The target is fumarase D from Enterobacteriaceae: MTNKAKQDEELYQEMCRVVGKVVLEMRDLGQEPKHVVIAGLLRTSLANKNIKRSELTTQAMERVVKALAPTQ

The starting antibody Fv, with VH and VL each numbered sequentially: VH: QVQLVQSGAEVKKPGASVKVSCKASGYTFQDFGLSWVRQAPGQGIEWMGWIFTFFGLANYAQKVQGRVTMTTDRSTSTAYMDLRSLRSDDTAVYYCARGGSSGRKIRKNNNGDQVWGQGTTVTVSS VL: DVVMTQSPLSLPVTLGQPASISCRSSQSPDKNDGNTNLNWFQQRPGQSPRRLIYKGSDRESGVPDRFSGSGSGTDFTLKISRVEAEDVGFYYCMQIYDLHYTFGGGTKVEIK

Predicted complex (target, then binder):
Amino acid sequence: MTNKAKQDEELYQEMCRVVGKVVLEMRDLGQEPKHVVIAGLLRTSLANKNIKRSELTTQAMERVVKALAPTQ
Amino acid sequence: QVQLVQSGAEVKKPGASVKVSCKASGYTFQDFGLSWVRQAPGQGIEWMGWIFTFFGLANYAQKVQGRVTMTTDRSTSTAYMDLRSLRSDDTAVYYCARGGSSGRKIRKNNNGDQVWGQGTTVTVSS
Amino acid sequence: DVVMTQSPLSLPVTLGQPASISCRSSQSPDKNDGNTNLNWFQQRPGQSPRRLIYKGSDRESGVPDRFSGSGSGTDFTLKISRVEAEDVGFYYCMQIYDLHYTFGGGTKVEIK
């Protein structure tokens, strides 16, 4: 497995983790996890400079937003 | 044994701030969001907001928007609610709560039942 | 702003008799799994609130089947088929709409 292929797999796994976390947290709060709402919540979280997260998680969140709301 | 243990009672003057803590134990903190509510003496329940513990994203009730900040510290499994510019009508018992979750039985240490903190009395008086 | 109106505000009930609490909303709640996202909470004297009913009619684990929720649109009802002494306390409806929670004003259930 190449370094690029390993990096791509790590990013894909993190994207799945991001989607899973947001869906489960929304369900626990009684919210329906509609894809447009998920994209909006993640975009709002990304815009908050006070929230620290790894570069991998940030990239994954950005990719999930694009996947769920491609018109932007 | 899933628990939410809140900080102790506070007495404040108008214009001050209060920060209530909510320490979680018995489950994986970042797997559940948290809600904050309050209840003034002899009154009903009022929602303050909720926070996604993994994403650090909070959403606040309009009545307290601009005066409240909800945060988390994953390393101590603790949530915080900071209410500023206190007024006498902020006198209440403040609760943190974790909602229940179906389908989490795969993670044996994650109880699916709803959990409430014991409440924190905040008194605002001159 | 969503307004939730409960009635009655006070409900004295004889043990073993039914009780009915009404909740009306200015805004139809969001759906959750195709069901109206309307909840009912109980708060016994001196205790934290606990959820009894979610998604309009689903009972939480450990909630007796004498509690039932019904309704649609903007009108909702909590029924207790046979009131027991442990049912004394306050009851609140709560809806979820556009990521916001709104509680009703509460109904006090007491044994007369």

Every structure and effect described here is predicted, and none rests on a measurement.

VL Ile96, in CDR-L3, lies against target Gly30. What does I96L do?

Result: Predicted affinity falls, so the starting design remains the template, the best design so far and the basis for the next variant. The leucine meets target Gln31 instead, and the side-chain hydrogen bond from VH Thr53 to target Glu25 is lost. The two isomers are similarly hydrophobic, so shape probably makes the difference.

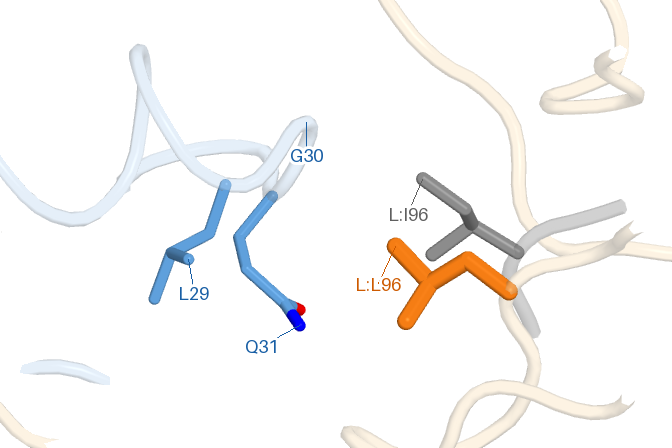
VL I96L beside target Leu29, Gly30 and Gln31, with the old side chain gray, the new one orange and target residues blue. These views use one predicted model apiece and draw its polar contacts as dashes; the text follows the consensus of the predictions, so the two can differ.

VH Asn109, in CDR-H3, has no steady contact with the target. Does N109S matter?

Result: Predicted affinity is about the same, and the template is kept. The serine also finds no partner. The side-chain bond from VH Thr53 to target Glu25 disappears here too, suggesting that its loss alone need not be costly.

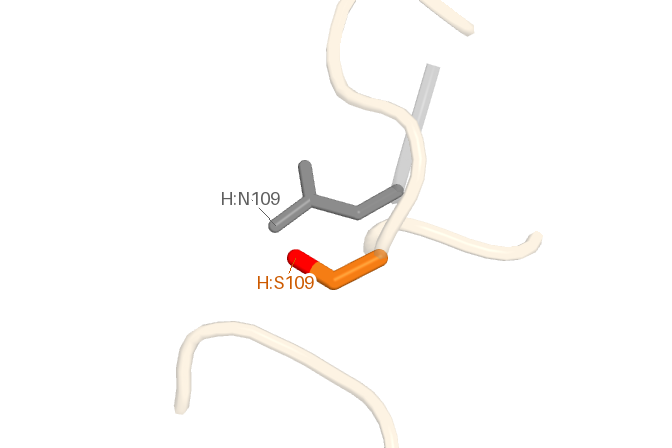
VH N109S, with no target residue near enough to draw.

VH Ile51 grazes target Glu25 and Leu29, VH Gly100 grazes target Asp28, and VL Ile96 rests on target Gly30. How does VH I51N/G100H with VL I96Y fare?

Result: The variant scores below the template. The asparagine makes no lasting contact, while the histidine and tyrosine only brush target Asp28 and Gln31, respectively. VH Thr53 and Phe54 lose their hydrogen bonds to target Glu25. CDR-H2 may be displaced, though no single mutation can be blamed.

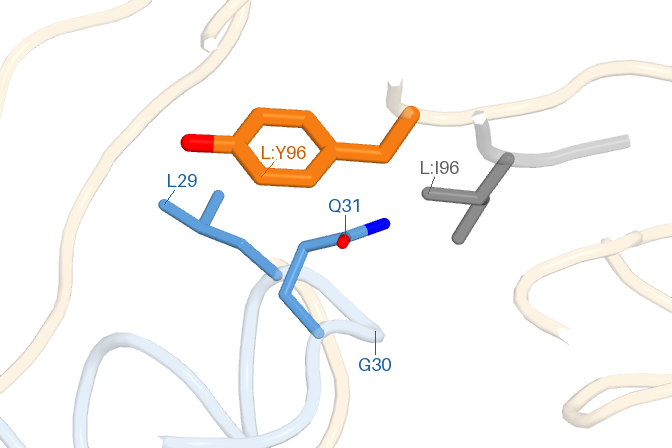
VL I96Y with target Leu29, Gly30 and Gln31.

VL Leu99, in CDR-L3, sits against target Gln31. What follows from L99P?

Result: Predicted affinity falls sharply, and the antibody can no longer be placed reliably on the target. Proline restricts the backbone and lacks an amide hydrogen, so it may distort the loop.

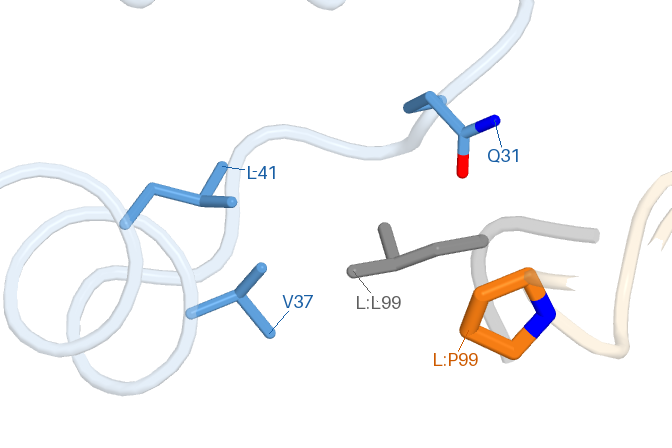
VL L99P laid onto the template's pose, with target Gln31, Val37 and Leu41.

VH Leu34, in CDR-H1, just reaches target Leu29, whereas VH Phe52, in CDR-H2, nestles among target Val22, Glu25, Met26, Leu29 and Leu41. What is the effect of VH L34W/F52N?

Result: The pair is predicted to destabilize the complex severely, and no dependable binding geometry emerges. A small polar asparagine probably suits this largely hydrophobic patch poorly, and the bulky tryptophan may crowd the antibody's own structure. Their effects cannot be separated.

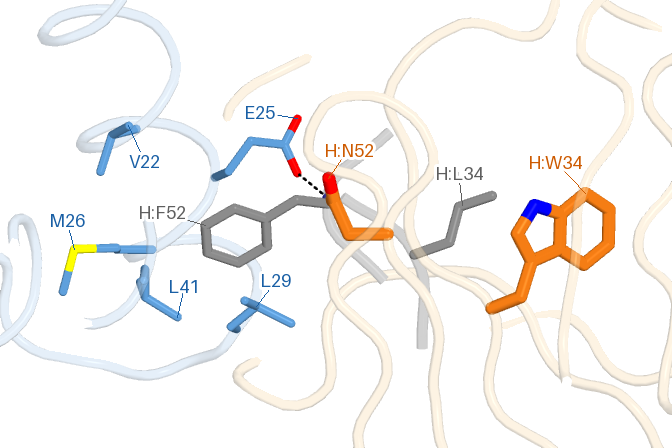
VH L34W/F52N with target Val22, Glu25, Met26, Leu29 and Leu41.

VL Tyr101, in CDR-L3, hydrogen-bonds to the backbone of target Leu29. How does Y101M compare?

Result: Predicted affinity is lower. Methionine, which has no side-chain donor, only skims that leucine, and VH Thr53 and Phe54 each give up hydrogen bonding to target Glu25. The tyrosine's shape and hydroxyl may together help seat the antibody at the end of this target helix.

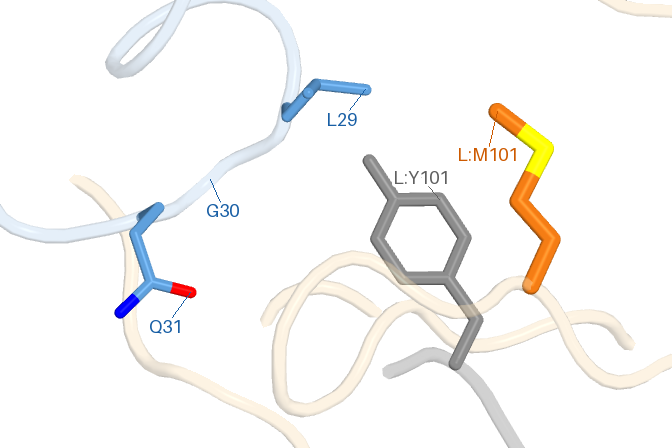
VL Y101M with target Leu29, Gly30 and Gln31.

VH Phe54 lies along target Arg17 and Lys21 and bonds through its backbone to target Glu25. VH Gly56 brushes target Ile51, and VL Leu99 meets target Gln31. What happens with VH F54L/G56L plus VL L99S?

Result: The combination is predicted to diminish binding. Its placement is too uncertain for new contacts to be read. Losing an aromatic ring, a flexible glycine or a hydrophobic CDR-L3 side chain could each contribute.

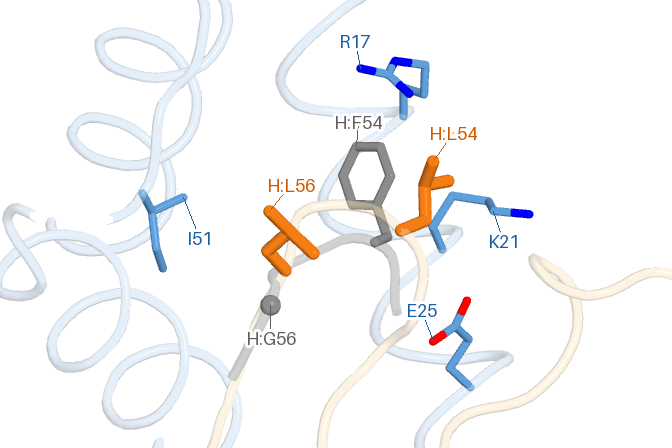
VH F54L/G56L with target Arg17, Lys21, Glu25 and Ile51.

VH Ser101, in CDR-H3, forms a hydrogen bond with target Asp28. What does S101H change?

Result: The variant scores about level with the template and is not adopted. The histidine makes only glancing contact with the aspartate, so the serine's bond seems to add little, perhaps because water can replace it.

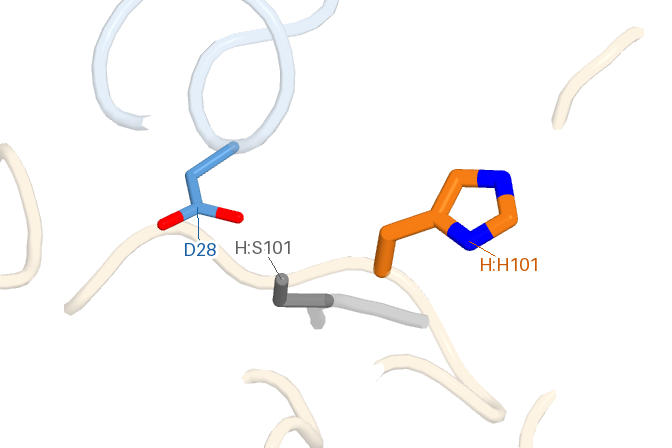
VH S101H with target Asp28.

VL Tyr101 still bonds to the backbone of target Leu29 in the template. What about Y101W?

Result: Predicted affinity falls. Tryptophan keeps the hydrogen bond and also presses against that leucine, but VL Asn32 loses its bond to target Arg27. Taken with the methionine variant, this suggests that the site needs the fit of tyrosine as well as a donor, and that the larger ring disturbs its neighbours.

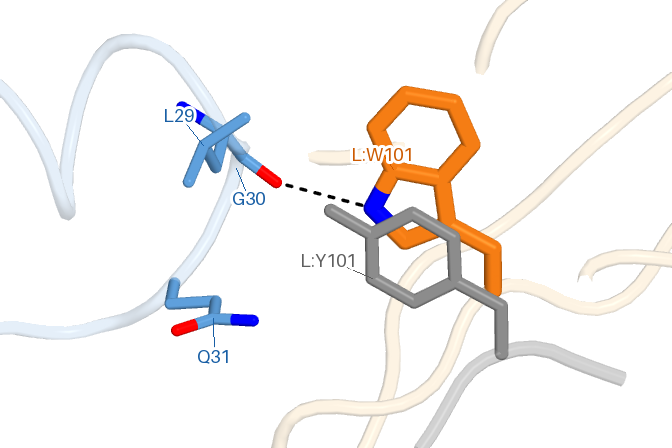
VL Y101W with target Leu29, Gly30 and Gln31.

The packing partner of VL Leu99 is target Gln31. How does L99F turn out?

Result: Predicted affinity rises, and this variant becomes the template. The antibody shifts, with the phenylalanine contacting target Met26, Leu29, Gln31 and Leu41 and forming a backbone-to-backbone hydrogen bond with target Leu29. VH Ser102 gains bonds to target Asp28, while VH Phe52 leaves target Met26 and VH Thr53 loses its backbone bond to target Glu25. The ring probably pays for these losses by covering hydrophobic surface that leucine does not reach.

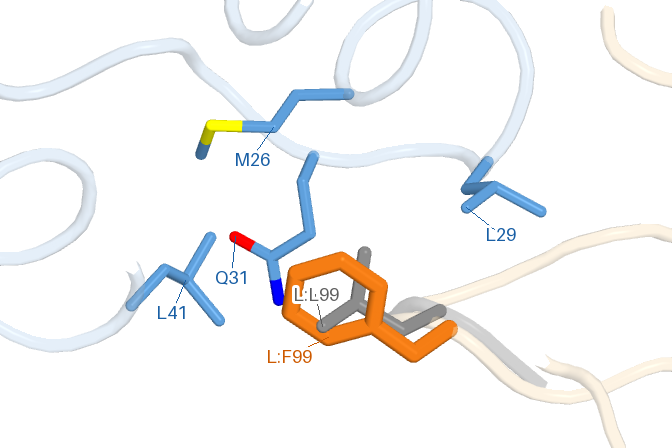
VL L99F with target Met26, Leu29, Gln31 and Leu41, the old binder laid onto the new pose.

VH Phe55 fits against target Val18, Val22, Leu42 and Met61, its backbone bonded to target Ser45. VH Gly56 grazes target Asn48 and Ile51, and VH Arg104 sits near the similarly charged target Lys21. What does VH F55V/G56N/R104Y do?

Result: It scores below the template. The valine keeps the backbone bond but packs only against target Met61. The asparagine rests on target Ile51, and the tyrosine brushes target Arg27 and Asp28. Lost hydrophobic packing plausibly outweighs any relief of charge repulsion, although the mutations are not tested separately.

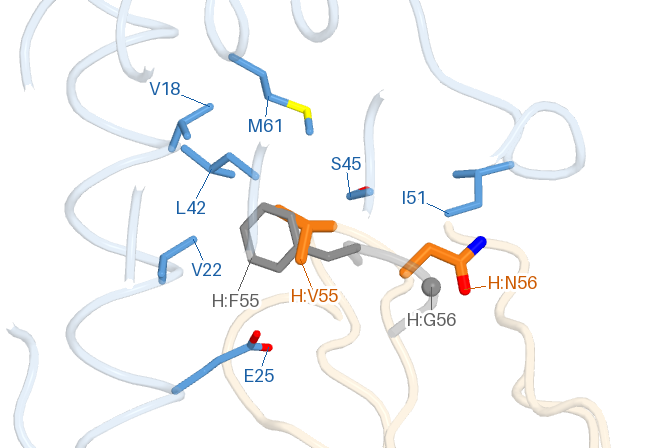
VH F55V/G56N with target Val18, Val22, Glu25, Leu42, Ser45, Ile51 and Met61.

VH Phe55 occupies that same hydrophobic patch, and VH Ser101 now only skims target Asp28. What comes of VH F55L/S101Q?

Result: Predicted affinity hardly moves, and the template stays. The leucine contacts target Val22, Leu41 and Ser45 and retains the backbone bond, while the glutamine grazes target Arg27 and Asp28. Neighbouring VH Phe54 picks up target Val18 and Val22, which may compensate for the missing ring.

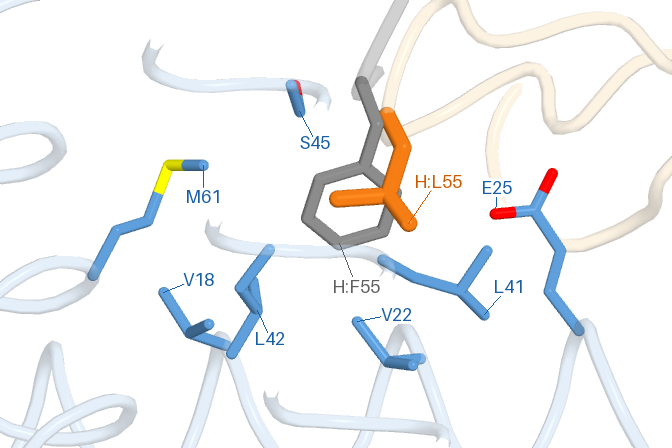
VH F55L with target Val18, Val22, Glu25, Leu41, Leu42, Ser45 and Met61.

VH Phe32, in CDR-H1, has no steady target contact in this template, and VH Leu57, in CDR-H2, lies on target Leu41, Thr44 and Ser45. How does VH F32Y/L57V fare?

Result: The pair is predicted to boost binding and is carried forward. The tyrosine has no regular partner either, and the valine touches the same residues as the leucine. However, VH Phe55 now reaches target Leu41, and VL Tyr101 settles against target Leu29. A shorter side chain may let the surfaces nest more closely, but either mutation could be responsible.

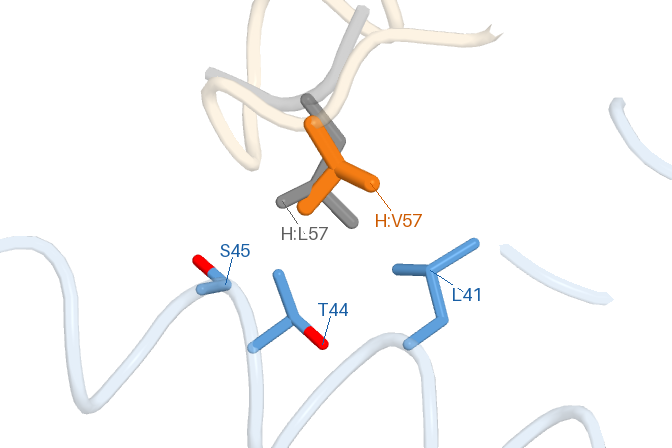
VH L57V with target Leu41, Thr44 and Ser45.

VH Gly33, in CDR-H1, makes no consistent contact with the target. What happens when G33A adds a methyl group?

Result: Predicted affinity is lower. The alanine gains contact with target Leu29, but VH Ser102 loses its hydrogen bonds to target Asp28, and VH Phe55 stops packing against target Ser45. The methyl may act as a wedge that costs more elsewhere than it gains locally.

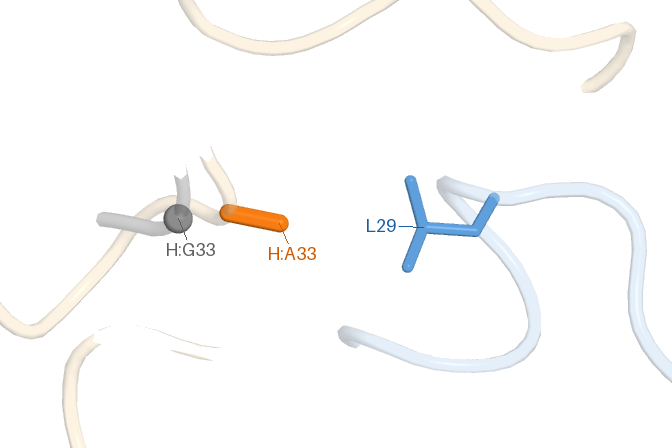
VH G33A with target Leu29.

VH Gly99, at the start of CDR-H3, likewise lacks a steady target partner. What is the effect of G99F?

Result: The mutation is predicted to destabilize the complex. The ring finds no lasting contact, while VL Asn35 lets go of target Arg27 and VL Asp98 loses a backbone bond with target Gly30. The added bulk probably acts indirectly, by moving the VL loops.

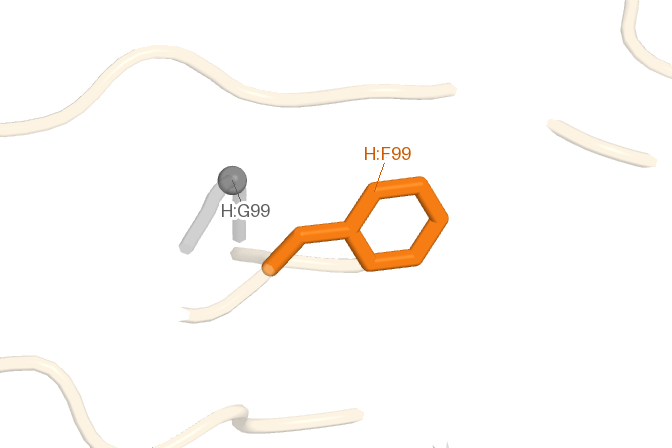
VH G99F, with no target residue near enough to draw.

VH Gln30 and Gly99 have no steady target contacts, while VH Phe52 rests on target Glu25, Leu29 and Leu41. How does VH Q30D/F52M/G99F compare?

Result: Predicted affinity is higher, making this the new template. In a shifted pose, the aspartate forms a salt bridge and a backbone hydrogen bond with target Lys21. The methionine lies against target Val22 and Glu25, and the new phenylalanine just brushes target Asp28. VH Thr53 bonds to target Glu25 through both backbone and side chain, and VH Trp50 reaches target Gln31, although VH Phe55 gives up some packing.

Charge pairing and the flexible, still hydrophobic methionine are plausible contributors, but neither is isolated. Since VH G99F alone is unfavorable, its companions may either accommodate it or outweigh its cost.

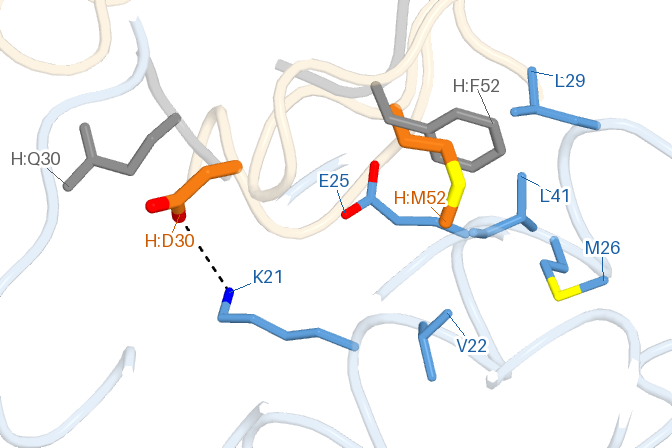
VH Q30D/F52M with target Lys21, Val22, Glu25, Met26, Leu29 and Leu41.

VH Asn111, in CDR-H3, does not consistently touch the target. Does N111I make a difference?

Result: Predicted affinity is essentially unchanged, and the mutation is left behind. The isoleucine finds no steady partner. VH Ser101 loses a backbone bond to target Asp28 at no evident cost.

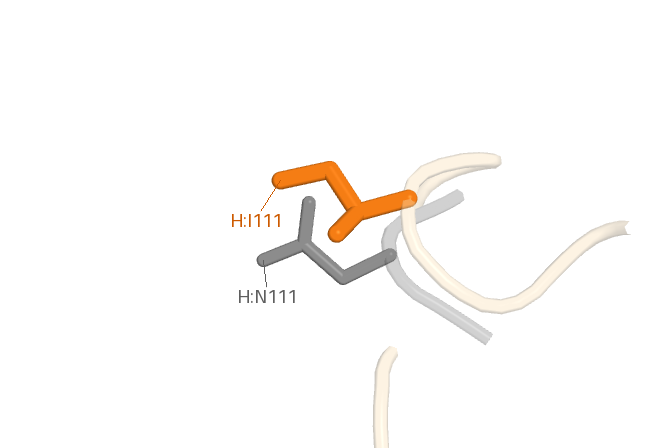
VH N111I, with no target residue near enough to draw.

VH Ser102 and Arg107, in CDR-H3, and VL Tyr97, in CDR-L3, all lack steady target contacts in this template. What does VH S102R/R107G with VL Y97I do?

Result: The variant scores about the same as the template, which is retained. VH Phe55 adds contact with target Glu25, but none of the new residues engages the target, which probably explains why such large chemical changes matter so little.

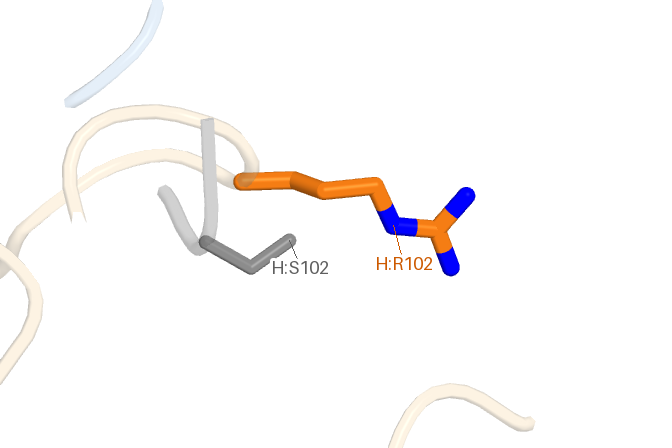
VH S102R, with no target residue near enough to draw.

The best design overall carries VH Q30D/F32Y/F52M/L57V/G99F and VL L99F. Its predicted affinity is far higher than that of the starting antibody, and its interface is modelled with confidence.

Its sequence: VH: QVQLVQSGAEVKKPGASVKVSCKASGYTFDDYGLSWVRQAPGQGIEWMGWIMTFFGVANYAQKVQGRVTMTTDRSTSTAYMDLRSLRSDDTAVYYCARFGSSGRKIRKNNNGDQVWGQGTTVTVSS VL: DVVMTQSPLSLPVTLGQPASISCRSSQSPDKNDGNTNLNWFQQRPGQSPRRLIYKGSDRESGVPDRFSGSGSGTDFTLKISRVEAEDVGFYYCMQIYDFHYTFGGGTKVEIK

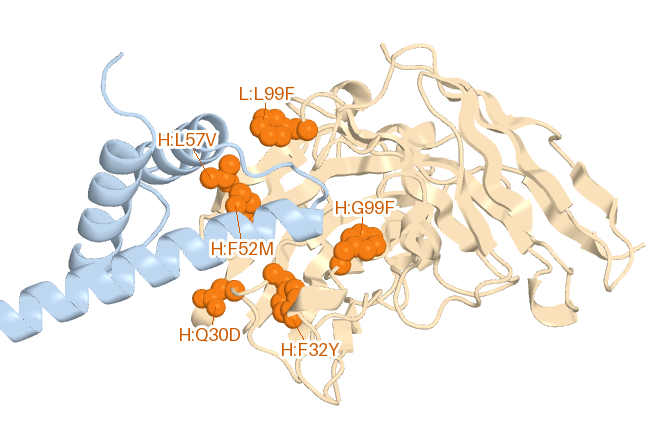
The whole final complex, with the target pale blue, the binder pale orange and side chains that differ from the start as orange spheres.

Against this target, the predictions favor a hydrophobic CDR-H2 laid across the helices. VH Phe55 covers target Val18, Val22, Leu42 and Met61, with VH Phe54 alongside on target Arg17 and Lys21 and VH Trp50 on target Leu29 and Gln31. Judging from combined mutations only, leucine is tolerated at VH 55, methionine suits VH 52 and compact valine suits VH 57. In CDR-L3, the predictions prefer phenylalanine at VL 99, which ends up against target Gln31 and Val37, isoleucine at VL 96 against target Gly30, and tyrosine at VL 101 bonded to the backbone of target Leu29.

Around this core, the favored design matches the target's charges. VH Asp30 and Asp31 pair with target Lys21, VH Arg104 with target Asp28, and VL Asp33 with target Arg27, while VH Thr53 and nearby backbone groups hydrogen-bond to target Glu25.

Changes at VH 109 and 111, which lack target contacts, bring no predicted gain. The predictions disfavor proline at VL 99, leucine at VL 96, methionine or tryptophan at VL 101, alanine in place of VH Gly33, and VH G99F on its own. They also weigh against the combinations that put a polar asparagine at VH 52 or a small valine at VH 55, where the target appears to want a sizeable hydrophobic side chain.